# Substitutions in a minibinder against a Paenibacillus thioredoxin family protein

The target was a thioredoxin family protein from Paenibacillus.

Target sequence: MPERTEAELKKRSDDGGAFAVFLYTPLCGTCKVSARMLEIVQVMRPQLSVDRANVNFLPQLVRQWKVESVPCLVHIEQGTVVRKLYAFESVENVDRFLEPLYADERTNNDEPE

Starting binder sequence: GPSRRFRRAFMRFLTARINFENKPTPKNKAAVEKTAKKMKKLKKELPGEWKELVELGGPKYLSVKNLQ

Backbone model:
Amino acid sequence: MPERTEAELKKRSDDGGAFAVFLYTPLCGTCKVSARMLEIVQVMRPQLSVDRANVNFLPQLVRQWKVESVPCLVHIEQGTVVRKLYAFESVENVDRFLEPLYADERTNNDEPE
Amino acid sequence: GPSRRFRRAFMRFLTARINFENKPTPKNKAAVEKTAKKMKKLKKELPGEWKELVELGGPKYLSVKNLQ
């Protein structure tokens, strides 16, 4: 998971498209567990790329995105927050949250759950 | 790549492993054993899907004795 600065995340948001970013702090015990779940999803979905950032270095985006706690997975589309996930709970739940970023609904016949 | 059914079973096994490593309670140990039993069955029934999972990088997460 690439570590991003606030400037890099602002640029990616301004460029449009869709992405996700994992927000954490170094002092967050649950963030380590959540990061392991996210790493597993990225291994199983090689076309998926999720950024990561320490919220202590995101004073403007934390406020703009209305991030209330960490760990947090933020889904951005066209410069706006689509969804946030705070309770990761399972690898499957994280995978389900990220599905819009790696699934092509127009050309993929993946079976619905 | 592996089917959604196979990937789901694997994700549940890995969730149980993560939870047990974080908090080694009897409940979390039982969850590892239950999910590992299902993965062993699916590995035997669907060896081609297991091989695809290993090729995706699964060995990093498969060095657990519960699947042997």

All structures and outcomes described here were predicted by a model, and none was checked by experiment.

## The start of helix 1 and the face of helix 3

The first design carried R4->K in binder helix 1, where the arginine formed a salt bridge with target E99. With this substitution, the predicted association of binder and target seemed to hold. K4 found no lasting partner, and the salt bridge from binder R8 to target E92 also disappeared, which suggested that neither charge pair contributed much. The starting sequence remained the working design.

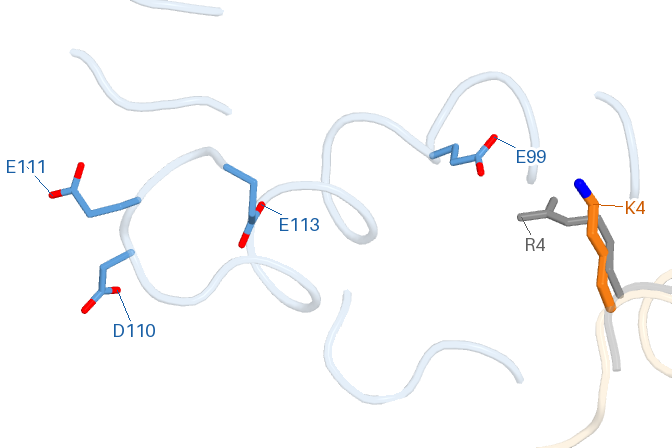
R4->K is shown with target E99, D110, E111 and E113, with the old side chain in gray, the new one in orange and target residues in blue. Each close-up shows one of several predicted models, with close polar atoms joined by dashes; a bond that most other predictions lack is treated as absent in the text.

In helix 3, L56->M replaced a leucine that rested against target P46. The model expected binding to stay level. The methionine lay against target M44 instead, while binder R7, F10 and Y61 lost their packing with target R45, M44 and I40, respectively. The longer side chain seemed to rearrange the contacts without a net gain, and L56 was kept.

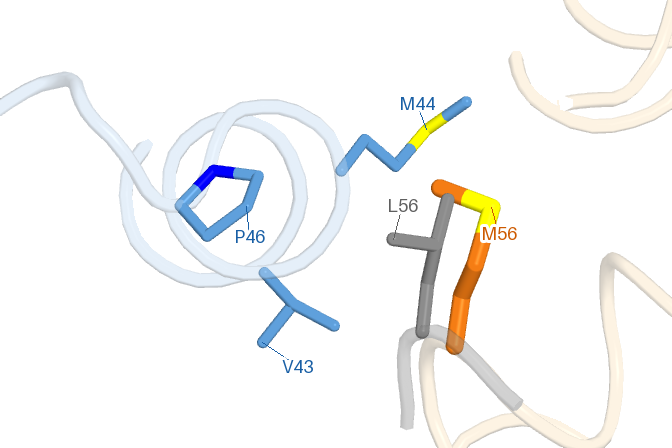
L56->M is shown with target V43, M44 and P46.

Next door, G57->V replaced a glycine that only grazed target V43. For predicted binding, the substitution was highly beneficial. The valine sat against V43, and binder L56 now reached target M44, although the salt bridge from binder R4 to target E99 was lost. Glycine has no side chain to bury, so valine probably filled a gap over a nonpolar surface and may also have steadied the helix. V57 entered the working design.

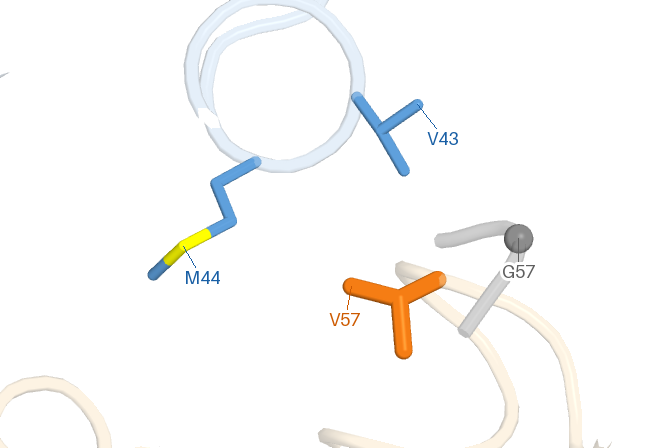
G57->V is shown with target V43 and M44.

## The middle of helix 1 and position 50

M11->V altered a helix 1 methionine that lay among target M44, V91, E92 and D95. The modelled interaction suffered severely. The model could not place this binder on the target with confidence, so there were no new contacts to interpret. Valine is short and branches close to the backbone, and it plausibly could not span the space that methionine had filled. M11 was retained.

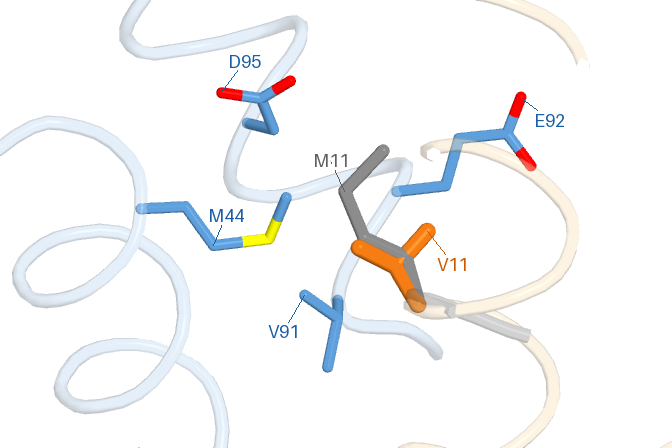
M11->V is shown with target M44, V91, E92 and D95.

Further along helix 1, N19->L replaced an asparagine at the very edge of contact with target M37. The bottom line was improved predicted binding. Leucine made a fuller contact with M37, probably because a hydrocarbon side chain suited the nonpolar methionine better than a polar amide did. L19 joined V57 in the working design.

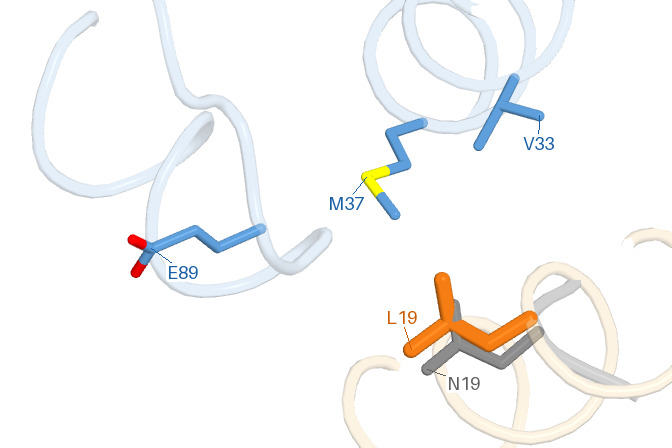
N19->L is shown with target V33, M37 and E89.

W50->Y changed a helix 3 tryptophan that had no consistent contact with the target. With tyrosine there, the computed association appeared unchanged. Y50 did not engage the target either, so the choice of aromatic ring likely mattered little to the interface. The working design kept W50.

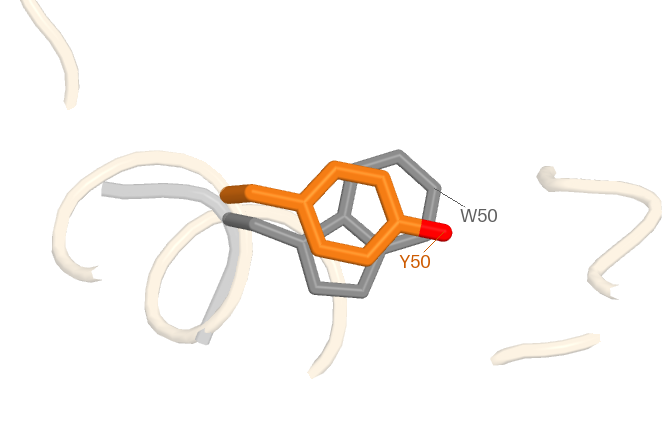
W50->Y is shown with no target residue near enough to draw.

T15->W replaced a helix 1 threonine that touched target S90 and hydrogen-bonded to the backbone of target V91. The model expected binding to fall sharply. The tryptophan spread across target V33, R36, M37, I40 and V91, but the hydrogen bond was gone and the binder shifted on the target. Binder I18 and L19 came away from target M37, and binder M11 traded target E92 for I40. Binder R4 regained its salt bridge with target E99, while binder R8 approached the similarly charged target R96.

The large ring probably made room for itself at the expense of its neighbours, showing how one residue can gain contacts while the interface as a whole loses. T15 stayed.

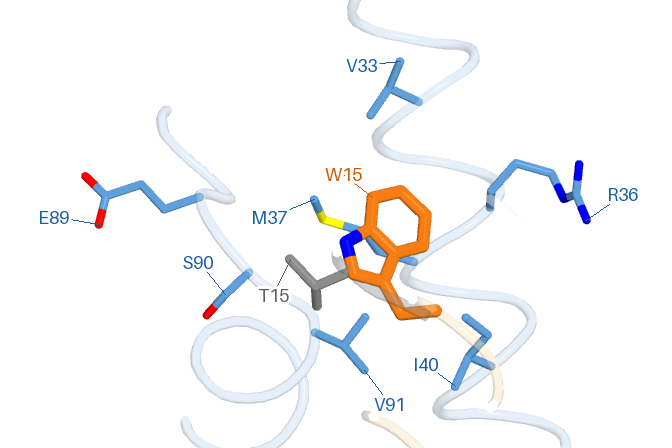
T15->W is shown with target V33, R36, M37, I40, E89, S90 and V91.

One position earlier, L14->M replaced a leucine that leaned on target I40. For binding to the target, this substitution was predicted to be beneficial. Methionine kept the contact with I40, and binder F10 now reached I40 as well. The flexible, unbranched side chain may have let both residues settle around the isoleucine. M14 was carried forward with L19 and V57.

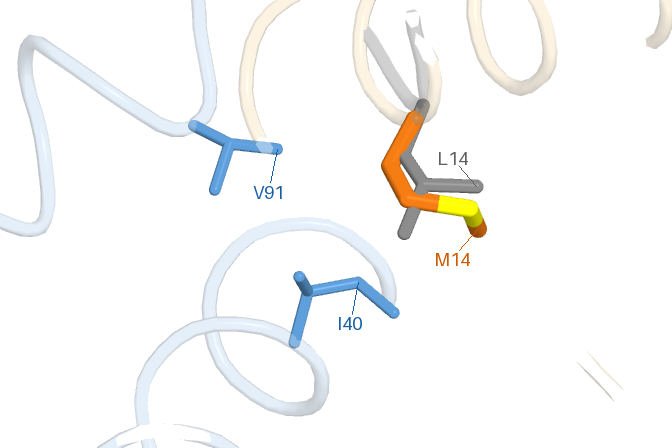
L14->M is shown with target I40 and V91.

## The C-terminal loop and the flanks of helix 1

V64->E put a negative charge in the binder's C-terminal loop, where the valine had no regular partner on the target. The predicted interaction was unaffected. Glutamate also stayed out of the interface, so its charge presumably had little to attract or repel. The substitution was not adopted.

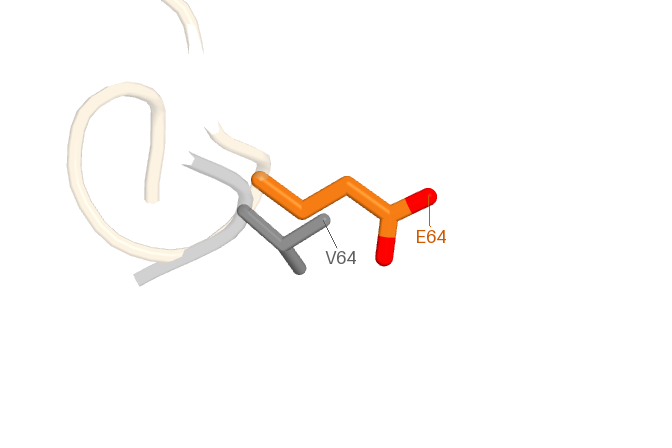
V64->E is shown without target residues, as none lay close enough.

E21->D shortened a helix 1 side chain that formed a salt bridge with target R36. The net result was no real change in expected binding. Aspartate preserved the salt bridge and also rested against R36, so either acid apparently had enough reach. The working design kept E21.

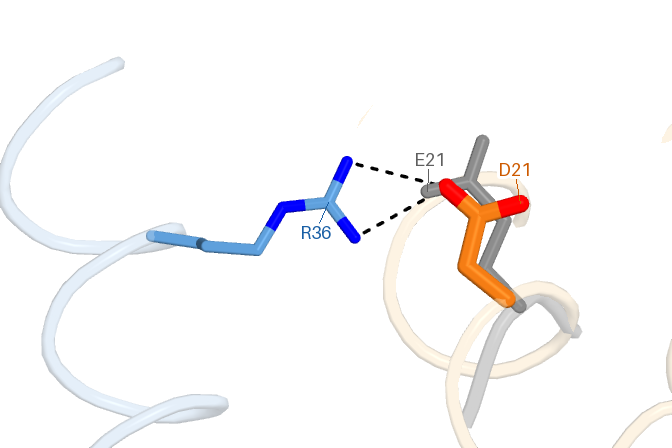
E21->D is shown with target R36.

Toward the other end of helix 1, R7->F replaced an arginine that lay against target M44 and R45, with its positive charge near that of R45. With phenylalanine, the modelled association seemed to hold steady. The ring touched M44 but not R45, and binder V57 picked up a contact with M44. Any relief from charge repulsion may have been offset by the lost packing on R45. R7 remained.

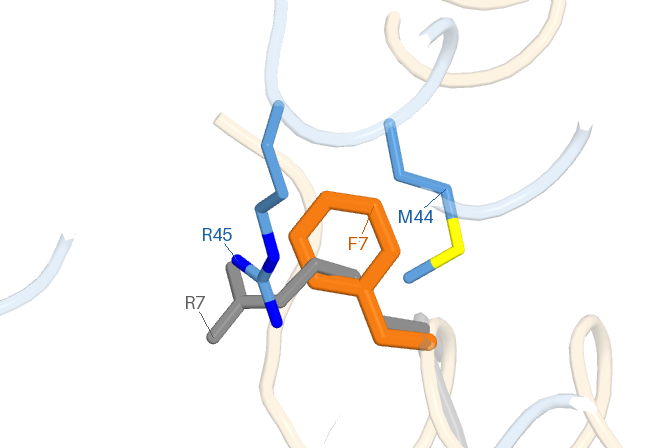
R7->F is shown with target M44 and R45.

In the loop, Y61->F removed the hydroxyl from a tyrosine that hydrogen-bonded to target E39 and covered target I40 and V43. The model expected binding to hold. Phenylalanine lost the hydrogen bond but still covered I40 and V43, and a salt bridge appeared between binder R4 and target E111. The ring therefore seemed more important than its hydroxyl. Y61 stayed in the working design.

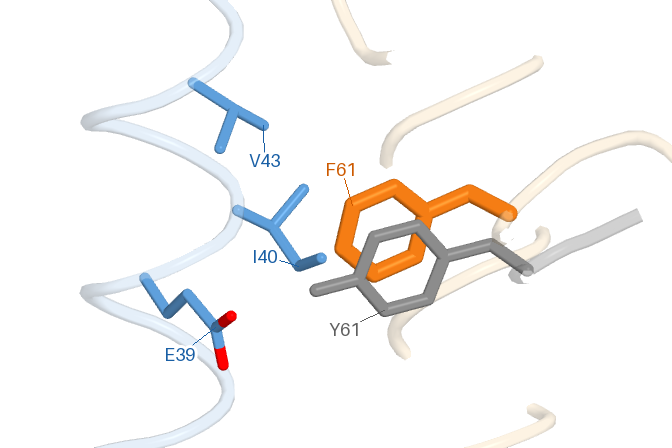
Y61->F is shown with target E39, I40 and V43.

R7->Y returned to the binder arginine that sat beside target M44 and the positively charged R45. For predicted binding, the substitution was inconsequential. Tyrosine, like phenylalanine, contacted only M44. All the side chains tried here could offer M44 some nonpolar surface, which may have been all the position required. R7 was again retained.

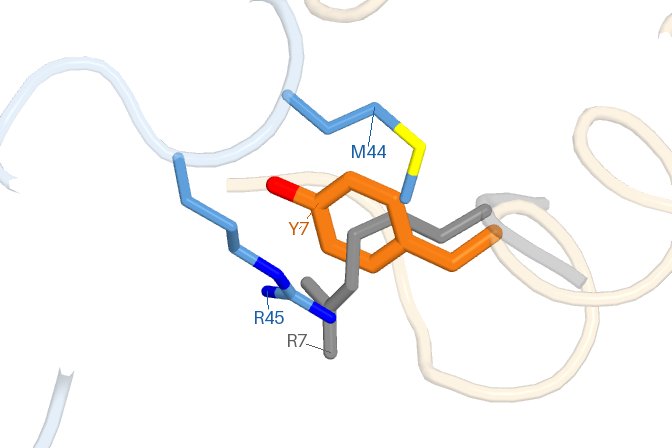
R7->Y is shown with target M44 and R45.

## Position 49 and the face of helix 1

E49->Q neutralised a helix 3 glutamate that made no persistent contact with the target. The computed interaction was essentially the same. Glutamine gained no partner, suggesting that this charge had little bearing on the interface, and E49 was kept.

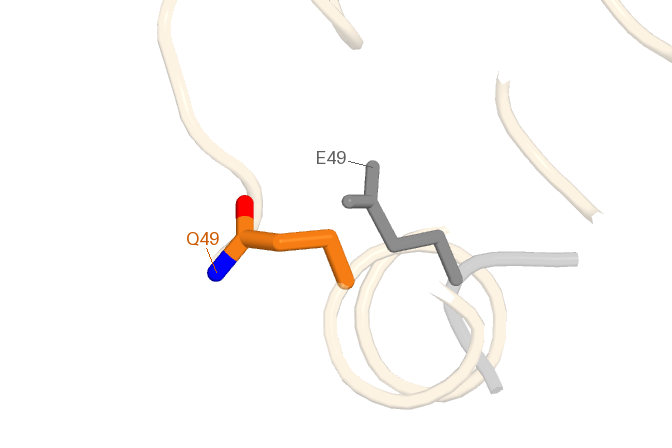
E49->Q is shown with no target residue within drawing range.

F10->I replaced a helix 1 phenylalanine that spanned target I40 and M44. The verdict was poorer predicted binding. Isoleucine still met M44 but no longer reached I40, giving up the contact that had appeared with L14->M. Nonpolar character alone seemed insufficient here without the reach of the ring. The working design kept F10.

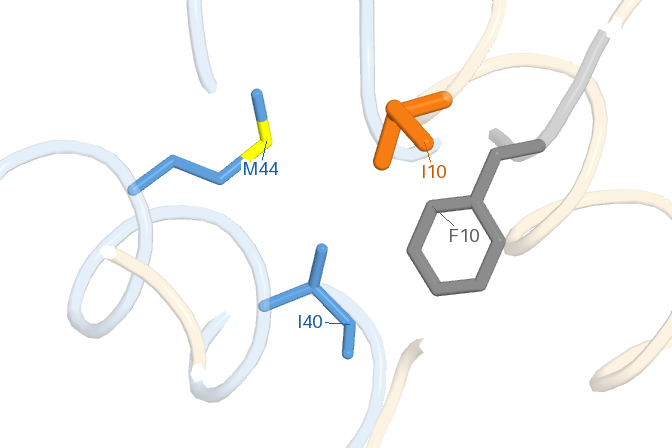
F10->I is shown with target I40 and M44.

T15->S removed a methyl group from the binder threonine that lay against target S90 and hydrogen-bonded to the V91 backbone. With serine, the predicted association appeared to hold. Both interactions survived, so the methyl seemed dispensable. Taken with the tryptophan design, this pointed to a preference for a small side chain with a hydroxyl. T15 remained in place.

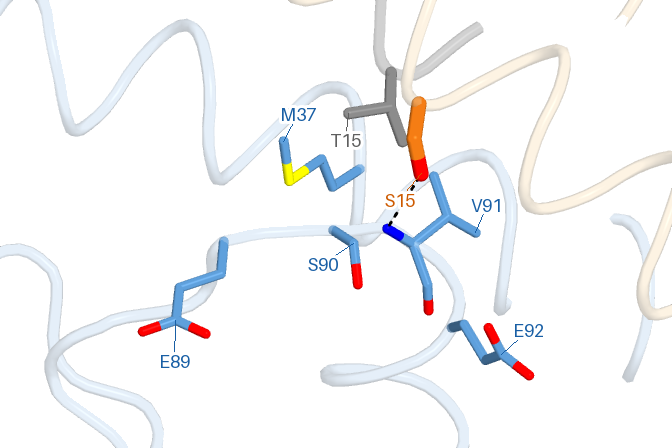
T15->S is shown with target M37, E89, S90, V91 and E92.

E21->W put an aromatic ring in place of the binder glutamate paired with target R36. The model expected binding to stay about the same. Tryptophan only brushed R36, and the salt bridge was lost. That pair probably added little, as is common for charges that water can reach. The substitution was not carried forward.

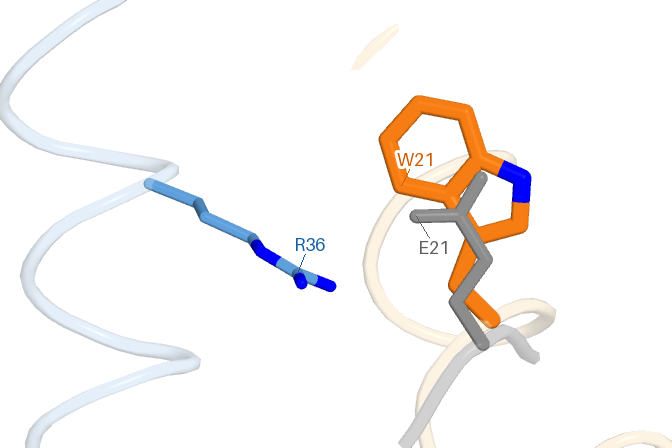
E21->W is shown with target R36.

## The whole interface

The best design overall combined L14->M, N19->L and G57->V. It was predicted to bind far better than the starting sequence, and the model was confident in its interface.

Final binder sequence: GPSRRFRRAFMRFMTARILFENKPTPKNKAAVEKTAKKMKKLKKELPGEWKELVELVGPKYLSVKNLQ

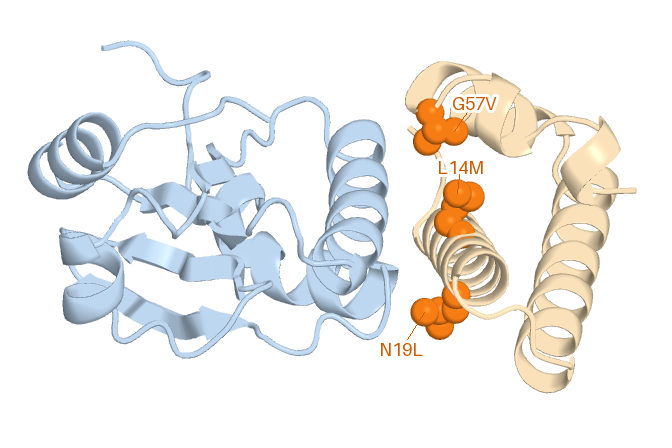
The whole final complex is shown with the target in pale blue, the binder in pale orange and the side chains that differ from the start as orange spheres.

The predictions favoured a binder that covered the nonpolar helical face formed by target M37, I40, V43 and M44 and also engaged target S90 and V91. On binder helix 1, that meant an aromatic ring at position 10, long flexible methionines at 11 and 14, a small hydroxyl-bearing threonine or serine at 15, and leucine at 19 to join I18 against target M37. Valine at binder position 57 and an aromatic ring at 61 completed the cover over target V43 and I40.

The model was largely indifferent to the substitutions tried at binder positions 4, 7, 21 and 56, and to those outside the interface at 49, 50 and 64. The salt bridges that were tested seemed to count for less than well-fitted nonpolar packing. The predictions argued against shortening binder M11 or F10 to a beta-branched residue, placing a bulky ring at 15, or leaving a polar amide at 19 or a glycine at 57.